# Designing a minibinder against a Flavobacterium sensor of ECF-type sigma factor

The target is the sensor of ECF-type sigma factor from Flavobacterium: MIRNLLAFFILTTSLVFAQPKESRMDRTIKTKVMMMQNFVHMGDKGEESFWQTKGRVTFAIVNYTEEQNVTFKDLFIAQYRELLPIYNKMIKSYDDNDTKLFVKTLIRQEDDYRKLLTPEQLKKYSDALAKYEQTDQKQADAYNSLFFSDSLLAEYKKRT

The starting minibinder is: MTRAELEQLEFLISFVKFLFRVERDNPENAKEYIRKPGPASSNFGGLEELTEEELDELEKEVEEELAQ

Modelled complex:
């Protein structure tokens, strides 16, 4: 009886002090790493897959002009080329500073993208991602693997 | 299949469902953009291993979710 009460108390105490709930920022850093892993795994095709994935999705939402299609293709190619060495160092390192650099780079790249949109296009982009945020958490974490909702970008900037 | 591989697959499925939502919300700009091959056989985030049948099933799931 006493051993069973001790085991029950230890078990229930352990459940009460279970691991902290993962924050949305931590979950989406994880999915951003998973998405980058997919492109890197493609080897020579990863750069093209990266810019075409971002380009096709964002074009669908905001409707680029022909001139903007060229601008954003070049931007997304440059983003991948910048991210690749930072990502490769981060996954071989357990230094928090390498992860912080990856995250800071993502934030700056998102800001660089957004400032090239017209106010109307930025609203379409922001509203679309906010709408998708109203789906379940897994779907929200999935699109935030490659994009930023307004609220997520604000959270990253506050905590980085 | 390991736990990590299962998590990666679940993530990619969720991303493909997001792509179909974008397509449905933006038909003028996104007509068939998921299935249309791009230059150098572009695939969304390494999703080149999905069959047309698997894509049809995911698209149907999204359509059913939107109908609710």
């Amino acid at each position: 009886m006493i051993r069973n009460l001790l085991a029950f108390f230890i078990l229930t105490t352990s459940l009460v002090f279970a691991q902290p709930k993962e924050s949305r920022m931590d979950r989406t850093i994880k999915t951003k790493v998973m998405m980058m892993q997919n492109f890197v795994h493609m080897g020579d095709k990863g750069e093209e897959s990266f810019w075409q994935t971002k380009g096709r999705v964002t074009f669908a939402i905001v409707n680029y002009t022909e001139e903007q299609n060229v601008t954003f293709k070049d931007l997304f190619i440059a983003q991948y080329r910048e991210l690749l060495p930072i990502y490769n160092k981060m996954i071989k390192s357990y230094d928090d500073n390498d992860t912080k650099l990856f995250v800071k780079t993502l934030i700056r790249q998102e800001d660089d993208y957004r400032k090239l949109l017209t106010p109307e296009q930025l609203k379409k982009y922001s509203d679309a991602l906010a709408k998708y945020e109203q789906t379940d958490q897994k779907q929200a974490d999935a699109y935030n693997s490659l994009f930023f909702s307004d609220s997520l970008l604000a959270e990253y900037k506050k905590r980085t | 299949m390991t736990r990590a591989e299962l998590e990666q697959l679940e993530f990619l499925i969720s991303f493909v469902k997001f792509l179909f939502r974008v397509e449905r919300d933006n038909p003028e700009n996104a007509k068939e953009y998921i299935r249309k091959p791009g230059p150098a056989s572009s695939n969304f985030g390494g999703l080149e291993e999905l069959t047309e049948e698997e894509l049809d099933e995911l698209e149907k799931e999204v359509e059913e979710e939107l109908a609710q």

None of these binders has been made or tested, so every structure and binding effect here is a prediction.

## 1. N29M

For the N29M variant, the predicted binding affinity declines. Asn29, in the binder's second helix, rests against target Phe59, Ala60 and Asn63 and hydrogen bonds to the Ala60 backbone. Methionine keeps those neighbours but cannot donate that bond, which probably explains the decline, although binder Asn43 also loses its backbone bond to target Ser49. The swap is dropped.

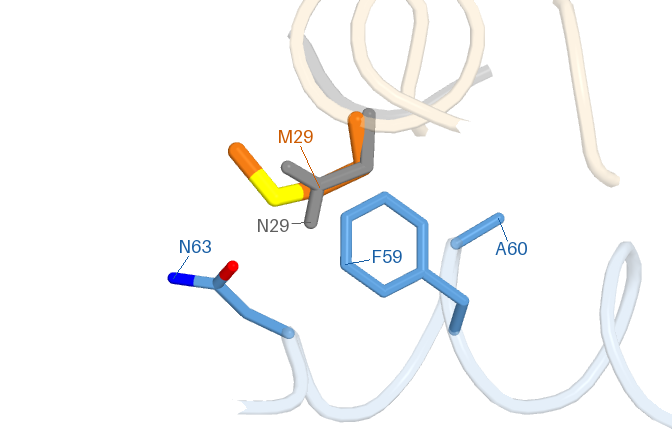
N29M is shown with the old side chain in gray, the new one in orange, and target Phe59, Ala60 and Asn63 in blue. The close-ups each come from a single predicted structure, whose polar contacts are dashed; the text counts only contacts that most of the models share.

## 2. E48I

Here E48I keeps predicted binding steady. Neither glutamate nor isoleucine makes lasting contact from this binder loop position. The pose shifts, and hydrogen bonds from binder Gln8 to the target Met34 backbone and from binder Asn43 to target Ser49 disappear at no evident cost. The starting design stays.

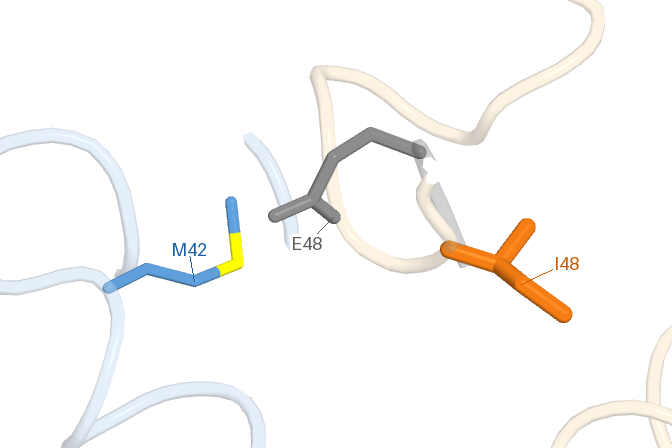
E48I is shown with target Met42.

## 3. P39K

With P39K, the binder is expected to bind the target much as before. Binder Pro39 sits in a loop and only grazes target Glu48, Gln52 and Arg56, while lysine finds no stable partner. There seems to be little to lose or gain, and the swap is not kept.

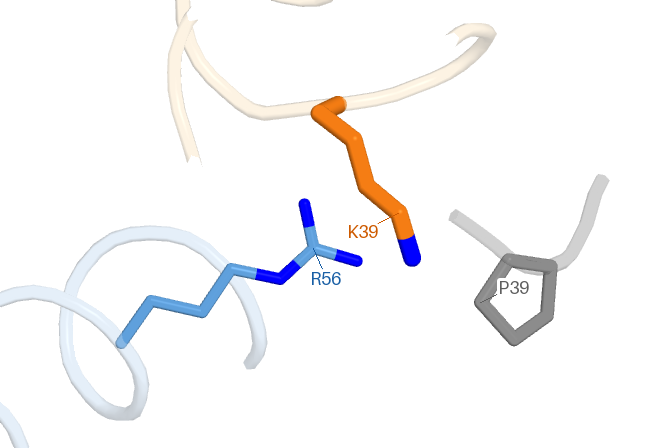
P39K is shown near target Arg56, with the old binder overlaid on the new pose.

## 4. G38Y+N43I

For the G38Y+N43I variant, the computed affinity holds steady. Both swaps lie in a binder loop. Tyr38, despite its size, only brushes target Arg56, as glycine does. At position 43, the backbone hydrogen bond moves from target Ser49 to target Asn38, which looks like an even trade. Neither swap is carried forward.

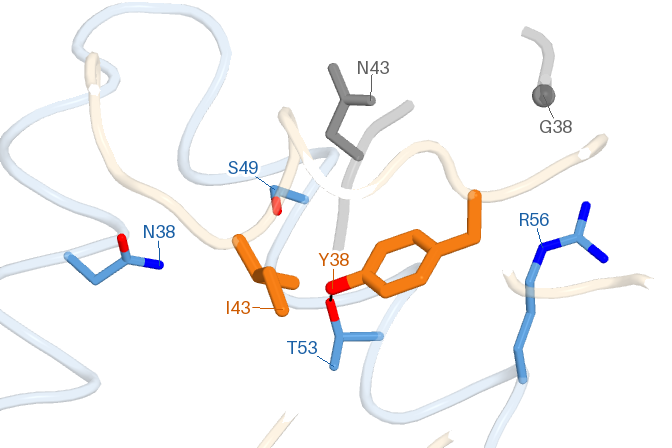
G38Y+N43I is shown with target Asn38, Ser49, Thr53 and Arg56, with the old binder overlaid on the new pose.

## 5. Q8F

Here Q8F raises predicted binding. Gln8, in the binder's first helix, touches target Met34 and hydrogen bonds to its backbone and to target Asn38. Phenylalanine gives up those bonds and lies across Met34, Gln37 and Asn38. A plausible reading is that covering this stretch of target helix with a ring is worth more than polar bonds that compete with water.

The pose also shifts, so the benefit may be partly indirect. Binder Phe18 reaches target Gln139, binder Arg21 hydrogen bonds to target Thr135, and binder Glu23 forms a salt bridge with target Arg56. Backbone bonds from binder Tyr33 and Asn43 to target Arg56 and Ser49, respectively, are lost. This mutant becomes the best design so far, and the next swaps are made on it.

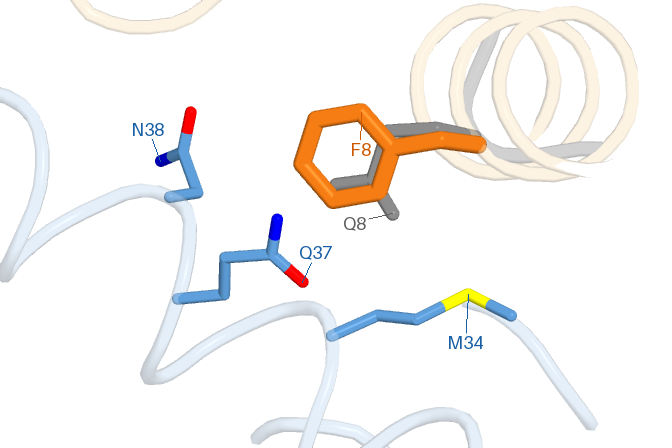
Q8F is shown with target Met34, Gln37 and Asn38.

## 6. E23D

With E23D, the modelled binder may well hold the target just as before. Aspartate is shorter by one carbon but still makes the salt bridge from the first helix to target Arg56. Binder Phe15, Phe18 and Arg21 lose touch with target Tyr143, Gln139 and Thr135, respectively, without a clear penalty. Either acid seems to serve, and Glu23 stays.

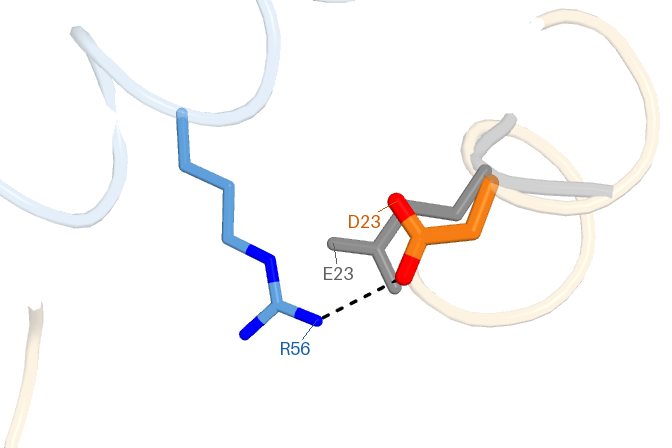
E23D is shown with target Arg56.

## 7. Y33R+E48K

For the Y33R+E48K variant, the predicted affinity declines. Tyr33, in the binder's second helix, lies against target Gly55, Arg56 and Phe59, whereas arginine makes no lasting contact. In the best design so far, binder Glu48 forms a salt bridge with target Arg56, and lysine puts a like charge there instead. Lost aromatic packing and charge repulsion could both contribute, and this mutant cannot separate them. Both swaps are dropped.

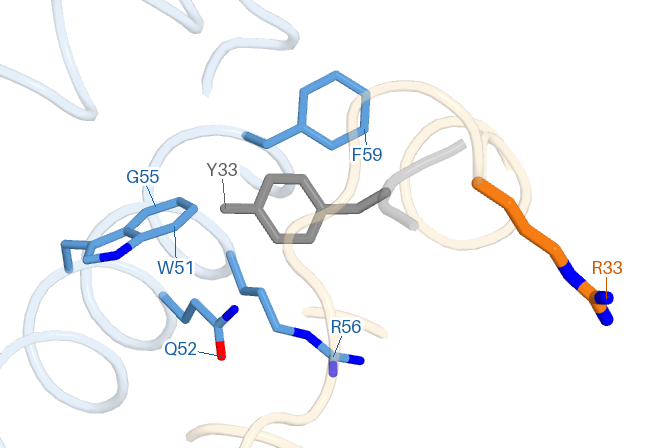
Y33R is shown with target Trp51, Gln52, Gly55, Arg56 and Phe59.

## 8. S41A

Here S41A leaves computed binding about level. Neither serine nor alanine engages the target consistently from this binder loop position, so the hydroxyl appears dispensable in this design. Ser41 is retained.

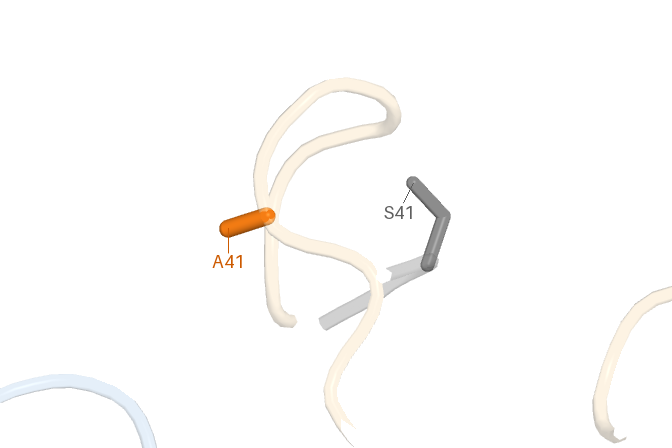
S41A is shown with the old binder overlaid on the new pose and no target residue near enough to draw.

## 9. F8Q+R21K

With F8Q+R21K, the binder is predicted to bind the target less avidly. Both swaps are in the first helix. Gln8 regains its hydrogen bond to target Asn38 but covers only Met34. Binder Arg21 leans on target Tyr132 and hydrogen bonds to Thr135 and Gln139; lysine keeps Tyr132 and Gln139 and trades Thr135 for a salt bridge with target Asp136.

The pose shifts, restoring the backbone bonds of binder Tyr33 and Asn43, but binder Phe18 leaves target Val57 and Tyr132, and binder Val22 also leaves Tyr132. Given mutant 5, removing the Phe8 ring is the likely problem, although lysine's own effect is unknown. Neither swap is kept.

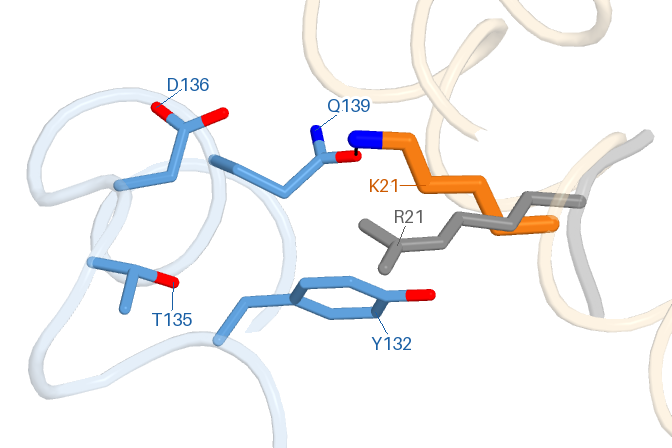
R21K is shown with target Tyr132, Thr135, Asp136 and Gln139.

## 10. R21H

For the R21H variant, the modelled affinity holds steady. Histidine preserves the hydrogen bond to target Gln139 but lacks arginine's contacts with Tyr132 and Thr135. This suggests that binder position 21 needs neither arginine's reach nor its full charge. With no gain, Arg21 stays.

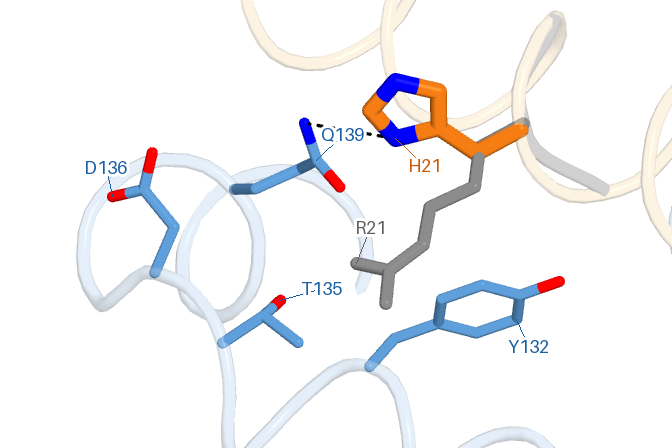
R21H is shown with target Tyr132, Thr135, Asp136 and Gln139.

## 11. N26Y

Here N26Y keeps predicted binding steady. Asn26, in the loop after the binder's first helix, touches target Ala60, and tyrosine extends that contact to Ile61. Binder Asp25 and Phe44 also settle against target Tyr132 and Phe39, respectively. Meanwhile, binder Arg21 loses its hydrogen bonds to target Thr135 and Gln139, and binder Phe18 slips off Gln139. Gains and losses may cancel, and the swap is not adopted.

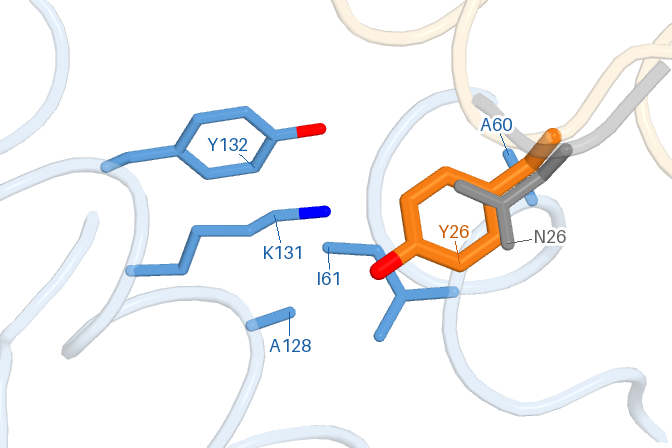
N26Y is shown with target Ala60, Ile61, Ala128, Lys131 and Tyr132.

## 12. S14N

With S14N, the binder is expected to bind about as well as before. Ser14, in the first helix, only skims target Lys138, Gln139 and Ala142. The larger asparagine makes fuller contact with Lys138 and Gln139, but binder Phe18 loses its packing and Arg21 its hydrogen bond with Gln139, and binder Phe44 leaves target Asn38. Asparagine may simply displace its neighbours, and Ser14 stays.

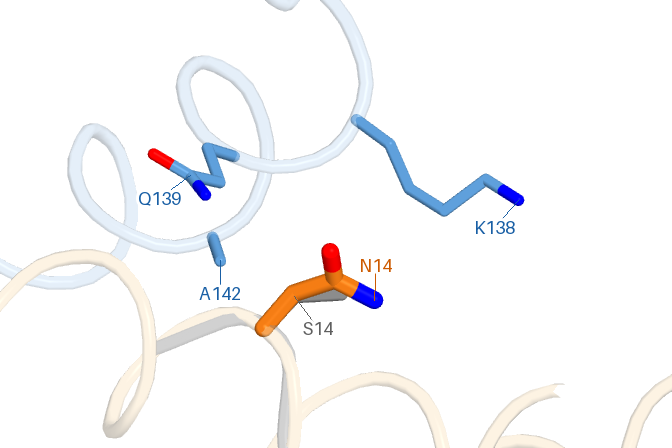
S14N is shown with target Lys138, Gln139 and Ala142.

## 13. E10D+Y33F

For the E10D+Y33F variant, the computed affinity is essentially unchanged. Asp10, in the binder's first helix, preserves glutamate's salt bridge with target Lys138. Binder Phe33 covers target Gly55, Arg56 and Phe59 just as tyrosine does, suggesting that the ring matters more than the hydroxyl. Contacts from binder Phe18 to target Gln139 and from binder Asn29 to target Asn63 weaken without an apparent penalty. Neither swap goes forward.

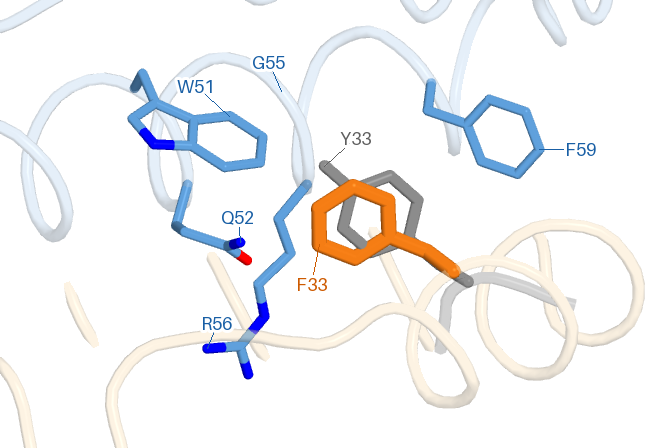
Y33F is shown with target Trp51, Gln52, Gly55, Arg56 and Phe59.

## 14. F18L+D25F

Here F18L+D25F lowers predicted binding sharply. In the binder's first helix, Phe18 nestles among target Val57, Tyr132, Gln139 and Tyr143, while Asp25 hydrogen bonds to Tyr132. The mutant cannot be placed reliably on the target, so its contacts are unknown. Leucine may underfill an aromatic pocket, and phenylalanine cannot replace aspartate's hydrogen bond, but either swap or both could be responsible. Both are discarded.

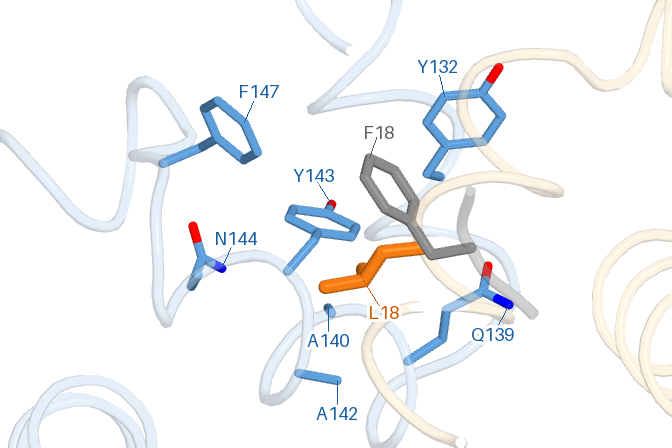
F18L is overlaid on the earlier design's pose, among target residues including Tyr132, Gln139, Tyr143 and Phe147.

## 15. N26R

With N26R, the binder is predicted to bind the target far less avidly. Arginine still touches target Ala60, and binder Ser14 and Val22 gain contacts with target Gln139 and Val57, respectively. Binder Phe15 loses target Tyr143, while Phe18 and Arg21 lose interactions with Gln139.

Similar losses are tolerated in mutants 6 and 11, so the contacts do not explain a drop this large. Since tyrosine fits here, positive charge is a likelier cause than bulk alone, though that is an inference. Asn26 stays.

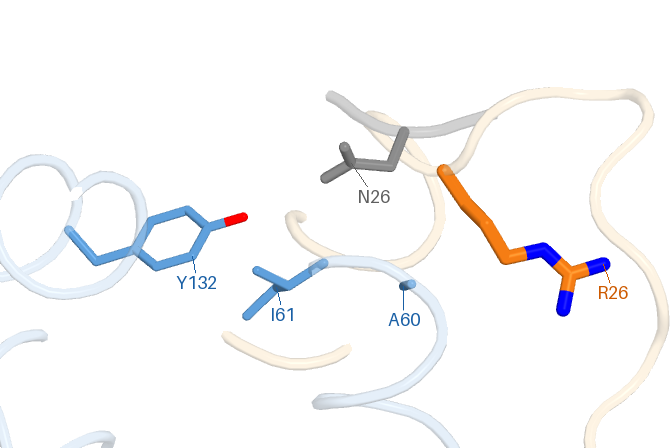
N26R is shown with target Ala60, Ile61 and Tyr132.

## 16. P37F+N43A

For the P37F+N43A variant, the predicted affinity improves. Pro37, at the end of the binder's second helix, has no stable partner, whereas phenylalanine reaches target Trp51 and Asn69. In the binder loop, Ala43 gives up asparagine's contacts with target Ser49 and makes a backbone hydrogen bond to target Asn38. Binder Leu19 and Phe44 gain contact with target Arg56 and Phe39, respectively, while binder Asn29 loses its bond to target Asn63 and binder Glu48 its salt bridge with Arg56.

The new aromatic contact is an attractive explanation, since the same backbone bond brings no gain in mutant 4, but neither swap is tested alone. Both are kept.

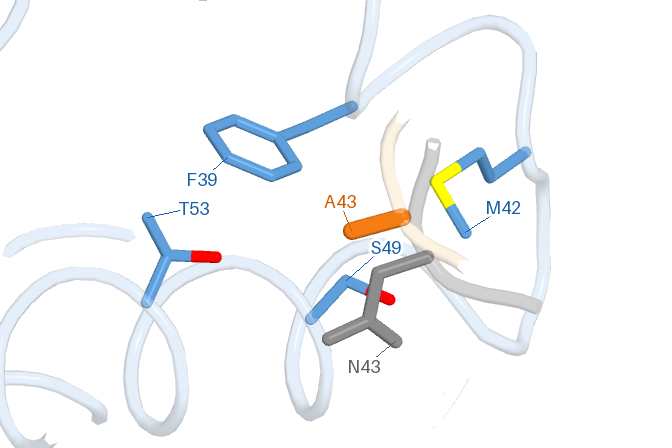
N43A is shown with target Phe39, Met42, Ser49 and Thr53.

## What this target wants from a binder

The best design overall is Q8F+P37F+N43A, which has a confidently modelled interface and is predicted to bind far better than the start: MTRAELEFLEFLISFVKFLFRVERDNPENAKEYIRKFGPASSAFGGLEELTEEELDELEKEVEEELAQ

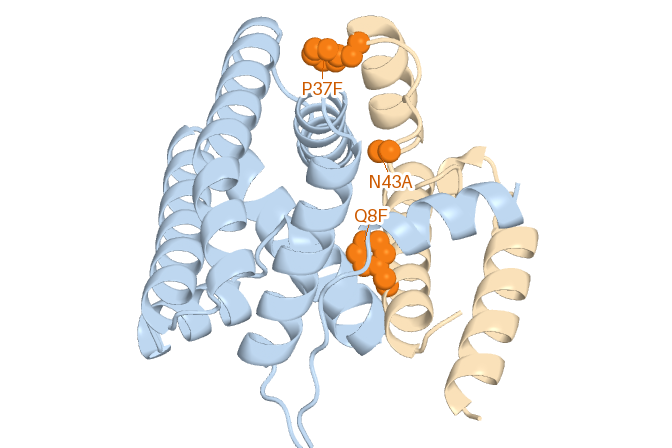
The final complex is shown with the target in pale blue, the binder in pale orange and the side chains that differ from the start as orange spheres.

The predictions favor an aromatic face on the binder's first helix. Phe8 covers target Phe9, Met34 and Asn38; Phe11 and Phe15 share target Met35 and Ala142; and Phe18 sits among target Val57, Tyr132, Tyr143 and Phe147. Further rings extend the interface, with binder Tyr33 on target Arg56 and Phe59, binder Phe37 on target Trp51, and binder Phe44 on target Met35 and Phe39. Only Phe8 has a benefit isolated by a single swap, and the case for Phe11, Phe15 and Phe44 rests on contacts alone.

Around those rings, the models pair acids at binder positions 10 and 23 with target Lys138 and Arg56, accepting either glutamate or aspartate. They prefer asparagine to methionine at position 29, probably for its bond to the target backbone. The swaps tried at binder positions 14, 38, 39 and 41 make little difference.

The predictions argue against arginine at binder position 26, against placing positive charges at both 33 and 48 near target Arg56, and against shrinking Phe18 while making Asp25 hydrophobic. They favor adding rings where these can lie against the target, while preserving the existing aromatic core and its polar surroundings.